Side-chain changes in a minibinder against a cytochrome c domain-containing protein

The starting design was a helical minibinder of 82 residues that had no well-defined position on its target, a cytochrome c domain-containing protein from Nitrosomonadales (possibly a single domain of it). All structures and binding outcomes described here were predicted computationally, and none was measured.

Target sequence: MNAALPAPSPESIAARKLDPEKIKHGAAVYGKNCASCHGPNGEAMTNWREQGADGRYPPPPLDGSAHAWHHSTATLERMIREGSPDGGMPAWNGKLSDQEIGDVIVWIKTLWPDEIYDIWYKEIEGKQK

Starting design: QMRYKNLSKEQKSIYLKGSKFLIKAKGKLEENPNPSKWEKSFVKEAIKHLKKLLELLISEEGDLQMEKDAKKVLDEIIEKSQ

Each design was made by mutating the best binder so far, termed the parent.

With Tyr4→Trp in the N-terminal loop and Leu16→Met in the first helix, predicted affinity fell. Neither the larger ring nor the more flexible chain gave the binder a definite placement, so no contacts could explain the decline.

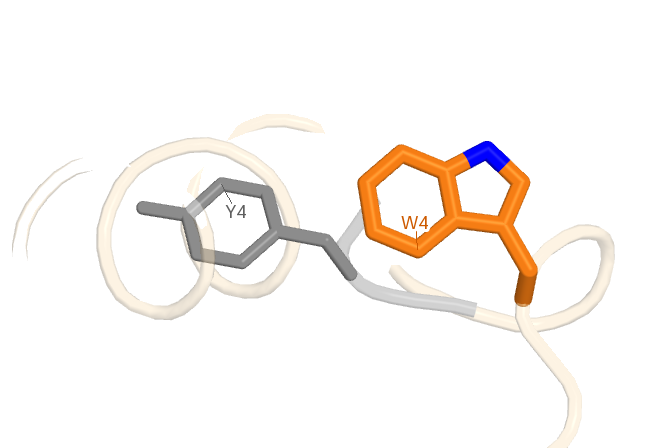
Tyr4→Trp, with the old binder laid onto the new pose, the old side chain gray and the new orange; target residues, otherwise blue, are too distant to appear. In every panel, a dashed line is a polar contact in that particular model; the discussion ignores those that don't recur across predictions.

A design combining Arg3→Lys in the same loop with Leu16→Tyr and Lys20→Trp in the first helix came out behind the parent in the predictions. Despite the added aromatic surface, its position remained uncertain, and the starting design was retained.

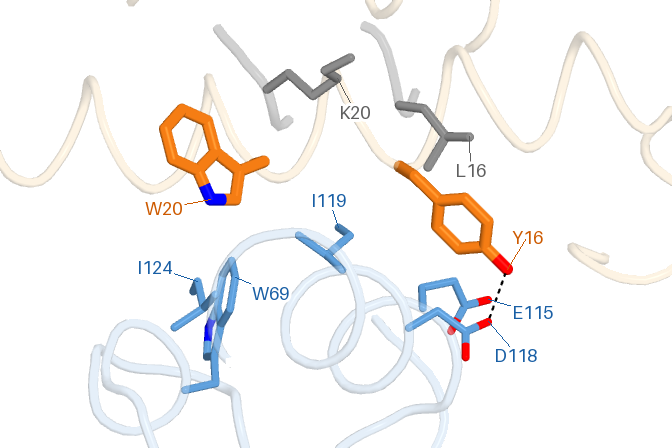
Leu16→Tyr and Lys20→Trp near target Trp69, Glu115 and Ile119, with the old binder laid onto the new pose.

Introduced into the first helix, Lys24→Arg and Lys26→Arg improved the modelled affinity. The binder now took up a defined position, with Arg24 forming a salt bridge to target Glu123 and Arg26 hydrogen bonding to the backbone of target His70. Charge was unchanged, so arginine's longer reach and richer hydrogen bonding probably helped, at either site or both. This design became the parent.

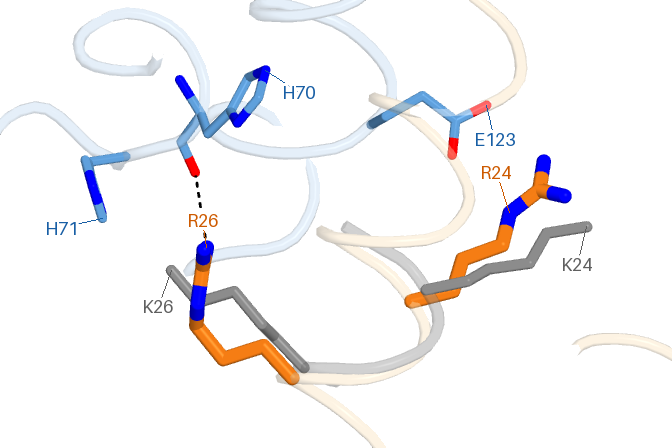
Lys24→Arg and Lys26→Arg with target His70, His71 and Glu123.

With Lys5→Val in the loop and Tyr15→Trp in the first helix, computed affinity dropped, and the binder lost its defined position. Lys5 had made no lasting contact, whereas Tyr15 had lain against target Trp69, hydrogen bonding to it and to the backbone of target Gly64 and Ala66. Tryptophan is bulkier and lacks the hydroxyl, and probably could not reproduce these bonds.

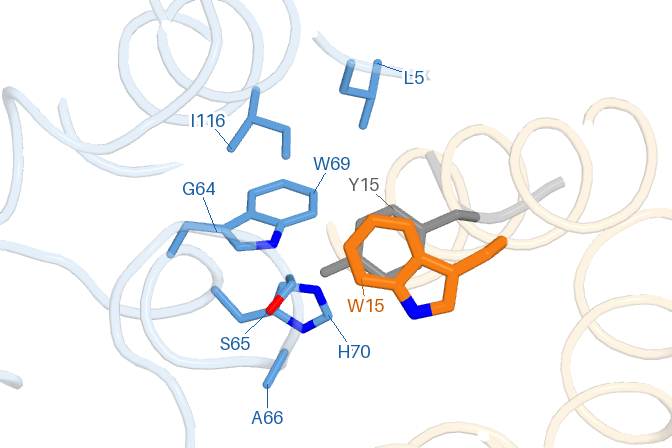
Tyr15→Trp with target Gly64, Ala66 and Trp69.

The design carrying Leu16→Tyr and Arg24→Lys was predicted to lie far behind the parent. Leu16 had nestled among target Trp69, Glu115 and Ile119, and Arg24 had paired with target Glu123, but the variant could not be placed reliably. Crowding by the ring and a shorter cationic chain may both have contributed.

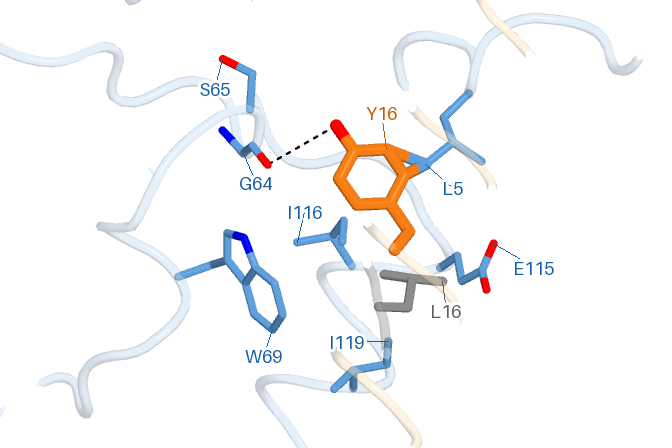
Leu16→Tyr with target Trp69, Glu115 and Ile119.

Leu16→His, together with Glu55→Gln in the second helix, severely compromised predicted affinity and left no settled binding mode. Histidine put a polar ring on leucine's largely nonpolar patch. Glutamine removed the charge of Glu55, which had touched target Trp48 and hydrogen bonded to target His67 and, through backbone, Arg49. The two effects could not be separated.

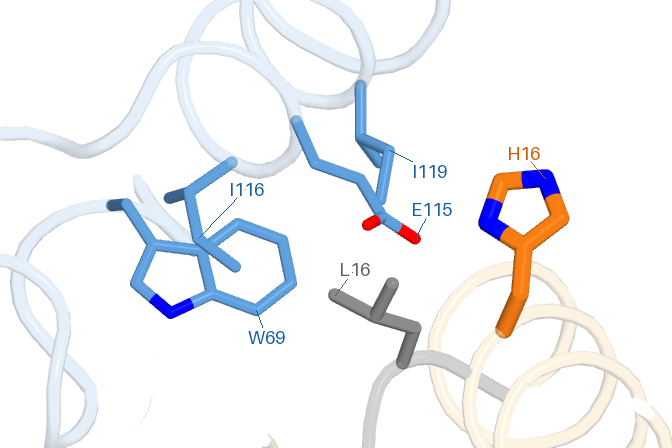
Leu16→His with target Trp69, Glu115, Ile116 and Ile119.

With Tyr4→Leu and the first-helix mutation Leu22→Glu, expected affinity fell steeply, and the placement became uncertain. Tyr4 had rested on target Pro113, Glu115 and Ile116, with a hydrogen bond to Glu115 and a backbone bond to target Ser65. Leucine offered neither its flat ring nor its hydroxyl, while glutamate placed a charge where Leu22 had met target His70.

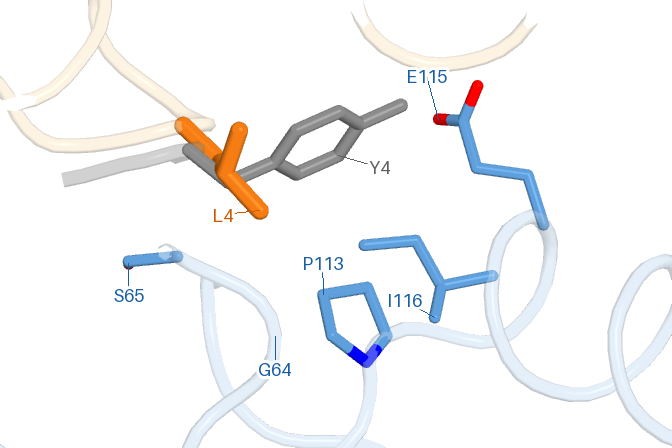
Tyr4→Leu near target Ser65, Pro113, Glu115 and Ile116, with the variant laid onto the parent's pose.

Pairing Tyr4→Gln with Lys51→Leu in the second helix put the design far behind the parent in modelled binding, without a clear orientation. Glutamine can hydrogen bond but presumably could not cover the target's Pro113 and Ile116 as a ring did. Lys51 had lain against target His67, so its replacement may also have mattered.

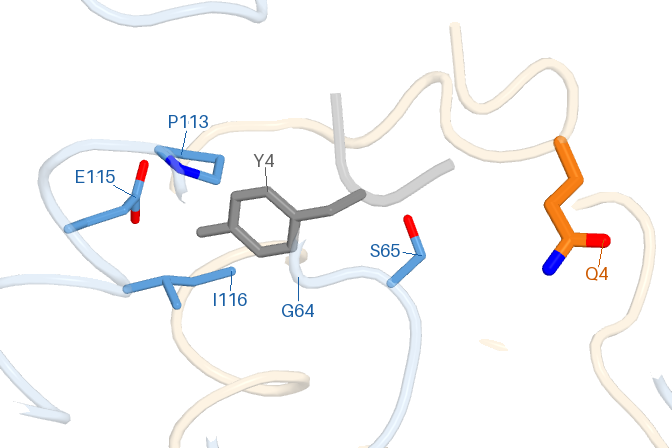
Tyr4→Gln near target Pro113, Glu115 and Ile116, superposed on the parent's pose.

Ser19→Ile in the first helix and Lys51→Asn gave a much weaker predicted affinity and no dependable complex. Ser19 had fitted against target Trp69 and His70, hydrogen bonding to the latter, and branched isoleucine may have been too large there. The residue facing target His67 had also changed, leaving the cause ambiguous.

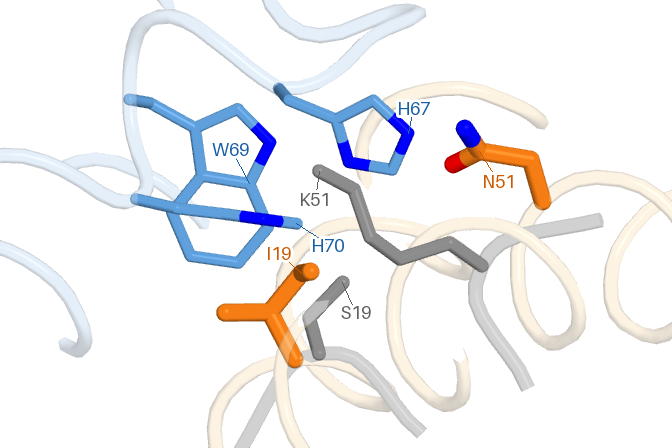
Ser19→Ile and Lys51→Asn near target His67, Trp69 and His70, superposed on the parent's pose.

With Arg3→Glu and the second-helix mutation Leu56→Thr, computed affinity declined, and the binder no longer settled in place. Arg3 had formed a salt bridge with target Asp63 and a hydrogen bond to the backbone of target Glu43, whereas Leu56 had only grazed target Arg49. Repulsion between the new glutamate and those acidic residues was a plausible cause.

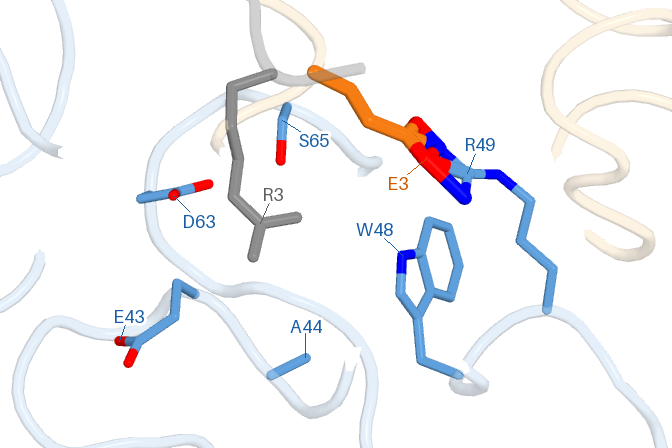
Arg3→Glu with target Glu43 and Asp63.

A design with Arg3→His, Glu61→Lys in the loop after the second helix, and Met66→Phe in the third helix was predicted to come out far ahead of the parent. His3 still touched target Glu43 but gave up arginine's hydrogen bond and salt bridge. Where Glu61 and Met66 had made no persistent contact, Lys61 lay along target Arg49, and Phe66 covered target Ala66, His67 and His70.

The binder also shifted. Its Gly62 gained a backbone hydrogen bond to target Arg49, and its Tyr4 and Leu16 settled against target Ser65 and Ile116, respectively. Binder Arg26 lost its bond to target His70, while target His67 lost its contact with binder Lys51 and its bond to binder Glu55. The newly engaged surface probably outweighed these losses, although no single mutation could be credited. All three were carried forward.

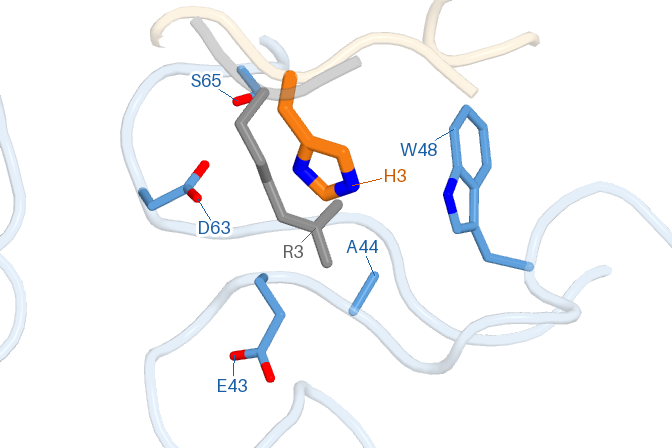
Arg3→His with target Glu43, Trp48 and Asp63.

Introduced into this parent, Ser19→Asn and Arg24→Gln greatly reduced modelled affinity and left the binding mode unresolved. Neutral glutamine could not preserve the salt bridge to target Glu123, and asparagine, though polar, may have fitted less well than serine beside target Trp69 and His70.

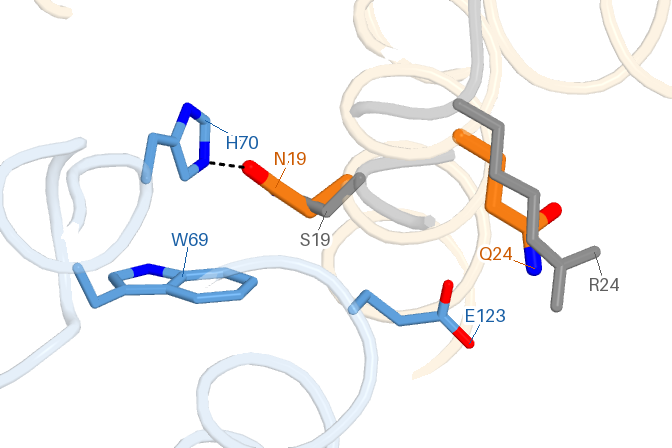
Ser19→Asn and Arg24→Gln with target Trp69, His70 and Glu123.

With Gln1→Ser at the N-terminus and Leu22→Trp, predicted affinity rose. Ser1 stayed against target Trp48 and Arg49, without glutamine's hydrogen bond to Trp48. Leu22 had by now only brushed target His70, whereas Trp22 rested against it. Binder Ser19 lost its bond to that histidine, binder Ile23 its contact with it, and binder Tyr15 its bond to target Ala66. The broad indole may have more than compensated, but it was not tested alone. This design became the parent.

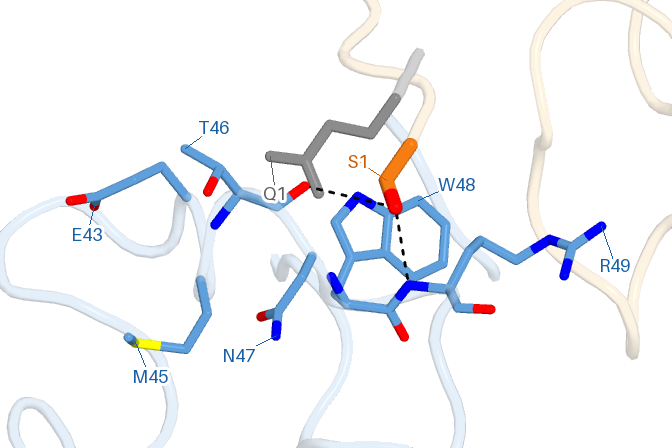
Gln1→Ser with target Thr46, Trp48 and Arg49.

The design bearing Tyr15→Leu and Phe66→Ser trailed the parent by a wide margin in the predictions and had no reliable placement. Tyr15 had hydrogen bonded to target Gly64 and Trp69, and Phe66 had leaned on target His70. Removing both rings probably stripped support from adjoining parts of the interface.

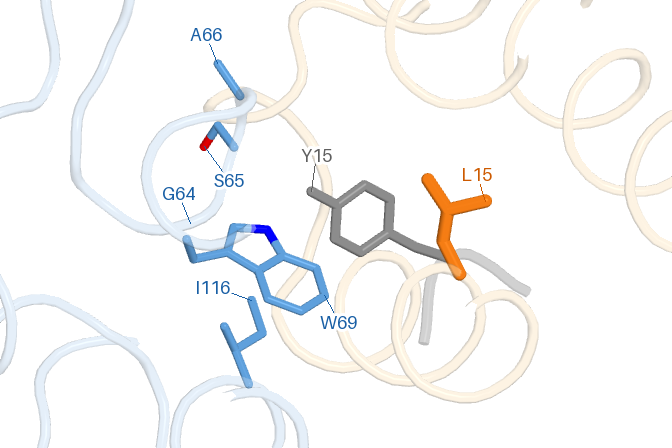
Tyr15→Leu near target Gly64 and Trp69, superposed on the parent's pose.

The loop mutations His3→Lys, Lys61→Leu and Asp63→Glu sharply lowered expected affinity, and no definite complex emerged. In the parent, His3 had touched target Glu43, Lys61 had engaged target Arg49, and the binder's Asp63 had sat against target Trp48 and Ala66. Even the charge-preserving extension to glutamate might have disturbed this fit, but the individual effects were unknown.

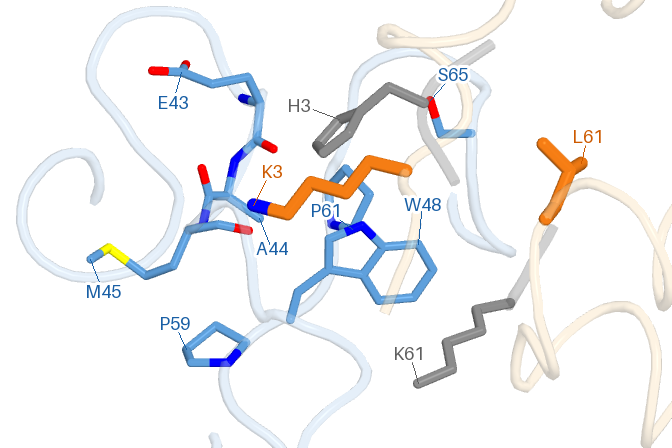
His3→Lys and Lys61→Leu near target Glu43, Trp48 and Pro59, superposed on the parent's pose.

With Ser1→Gln, Arg24→Lys and the second-helix mutation Glu60→Asn, computed affinity fell. Gln1 added hydrogen bonds to the backbone of target Thr46, Trp48 and Arg49, Lys24 kept the salt bridge to target Glu123, and binder position 60 remained without stable contacts. However, arginine's close packing against Glu123 disappeared, as did the contacts of binder Tyr4 with target Glu115 and binder Lys20 with target Ile119. The extra terminal bonds apparently did not repay these losses.

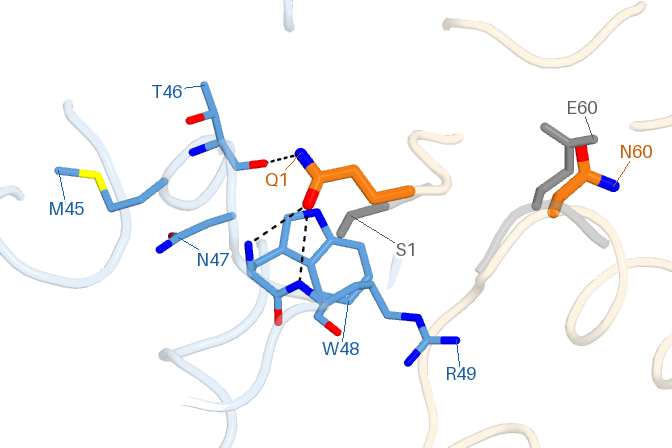
Ser1→Gln and Glu60→Asn with target Thr46, Trp48 and Arg49.

Combining Tyr4→Arg, Leu16→Val and the third-helix mutation Leu64→Met left the design far behind the parent in predicted binding, with its position undetermined. Tyr4 and Leu16 had jointly covered the target helix bearing Glu115, Ile116 and Ile119, and Leu64 had met target Arg49 and Tyr57. A charged chain and a shorter, branched one probably matched that helix poorly.

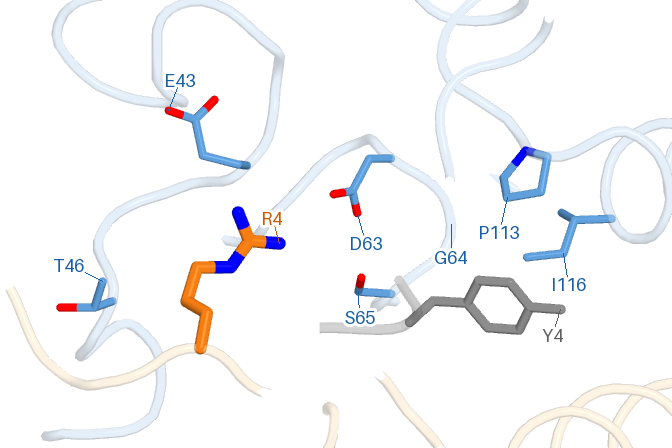
Tyr4→Arg near target Ser65, Pro113 and Ile116, superposed on the parent's pose.

Introduced into the binder, Ser1→Met and Asp63→Ile heavily compromised modelled affinity. Met1 touched target Thr46 instead of Trp48 and Arg49, and Ile63 kept none of aspartate's contacts. The binder moved, gaining interactions with target Leu5, Ala66 and Trp69, but its Lys61 and Gly62 both released target Arg49. This suggested that the hold around the target's Trp48 and Arg49 was worth more than the replacements.

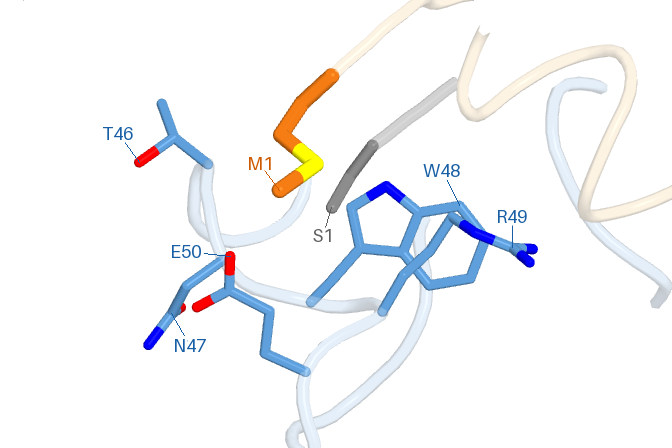
Ser1→Met with target Thr46, Trp48 and Arg49.

With Arg24→Lys and Leu64→Met, predicted affinity decreased. Met64 retained leucine's contacts with target Arg49 and Tyr57. Lys24 again kept the salt bridge to target Glu123 without lying closely against it, and binder Lys20 again left target Ile119. The recurrence implied that arginine supplied shape as well as charge, although a cost from methionine could not be excluded.

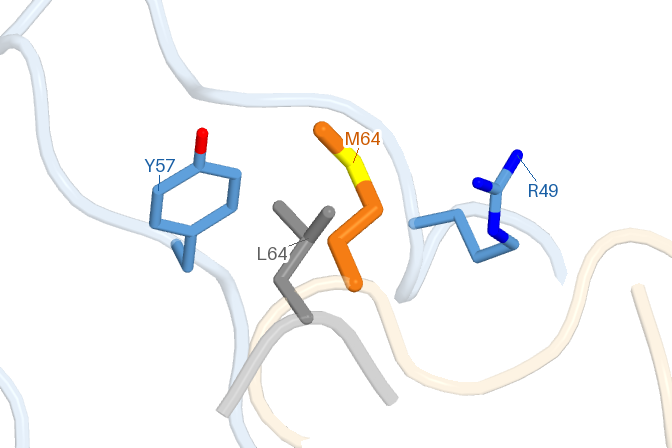
Leu64→Met with target Arg49 and Tyr57.

The best design overall therefore carried Gln1→Ser, Arg3→His, Leu22→Trp, Lys24→Arg, Lys26→Arg, Glu61→Lys and Met66→Phe. It was predicted to bind far better than the starting design, through a confidently modelled interface.

Final design: SMHYKNLSKEQKSIYLKGSKFWIRARGKLEENPNPSKWEKSFVKEAIKHLKKLLELLISEKGDLQFEKDAKKVLDEIIEKSQ

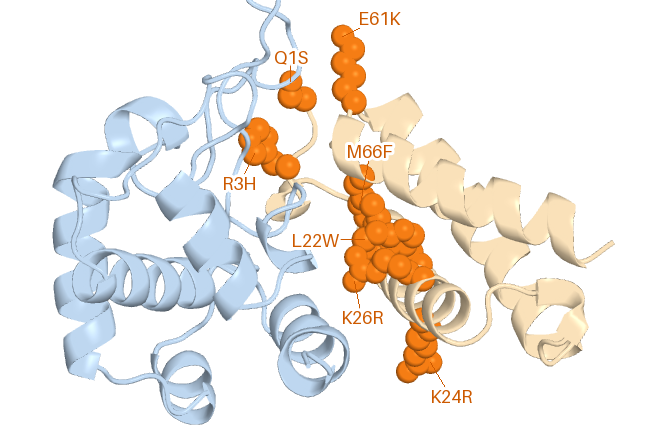
The final complex, with the target pale blue, the binder pale orange and side chains that differ from the start as orange spheres.

Because mutations were always made in combination, the preferences at each position remained inferences. The predictions favored a first helix with tyrosine at 15 bonding to target Gly64 and Trp69, leucine at 16 against target Ile116 and Ile119, a small serine at 19 beside target Trp69, and arginine at 24 paired with target Glu123. They also favored binder Tyr4, combining ring contact and hydrogen bonding around target Pro113 and Glu115, and aromatic residues at binder positions 22 and 66 against target His70. Binder Ser1 and the stretch from Lys61 to Leu64 held the target's Trp48 and Arg49, apparently through close fit and backbone hydrogen bonds.

The predictions disfavored designs that replaced either tyrosine or Leu16, enlarged Ser19, substituted lysine or glutamine for Arg24, or put hydrophobic residues at binder positions 1 and 63. An acidic side chain facing target Glu43 and Asp63 also accompanied weaker predicted binding. Overall, well-fitted contact across these patches appeared to count for more than additional hydrogen bonds.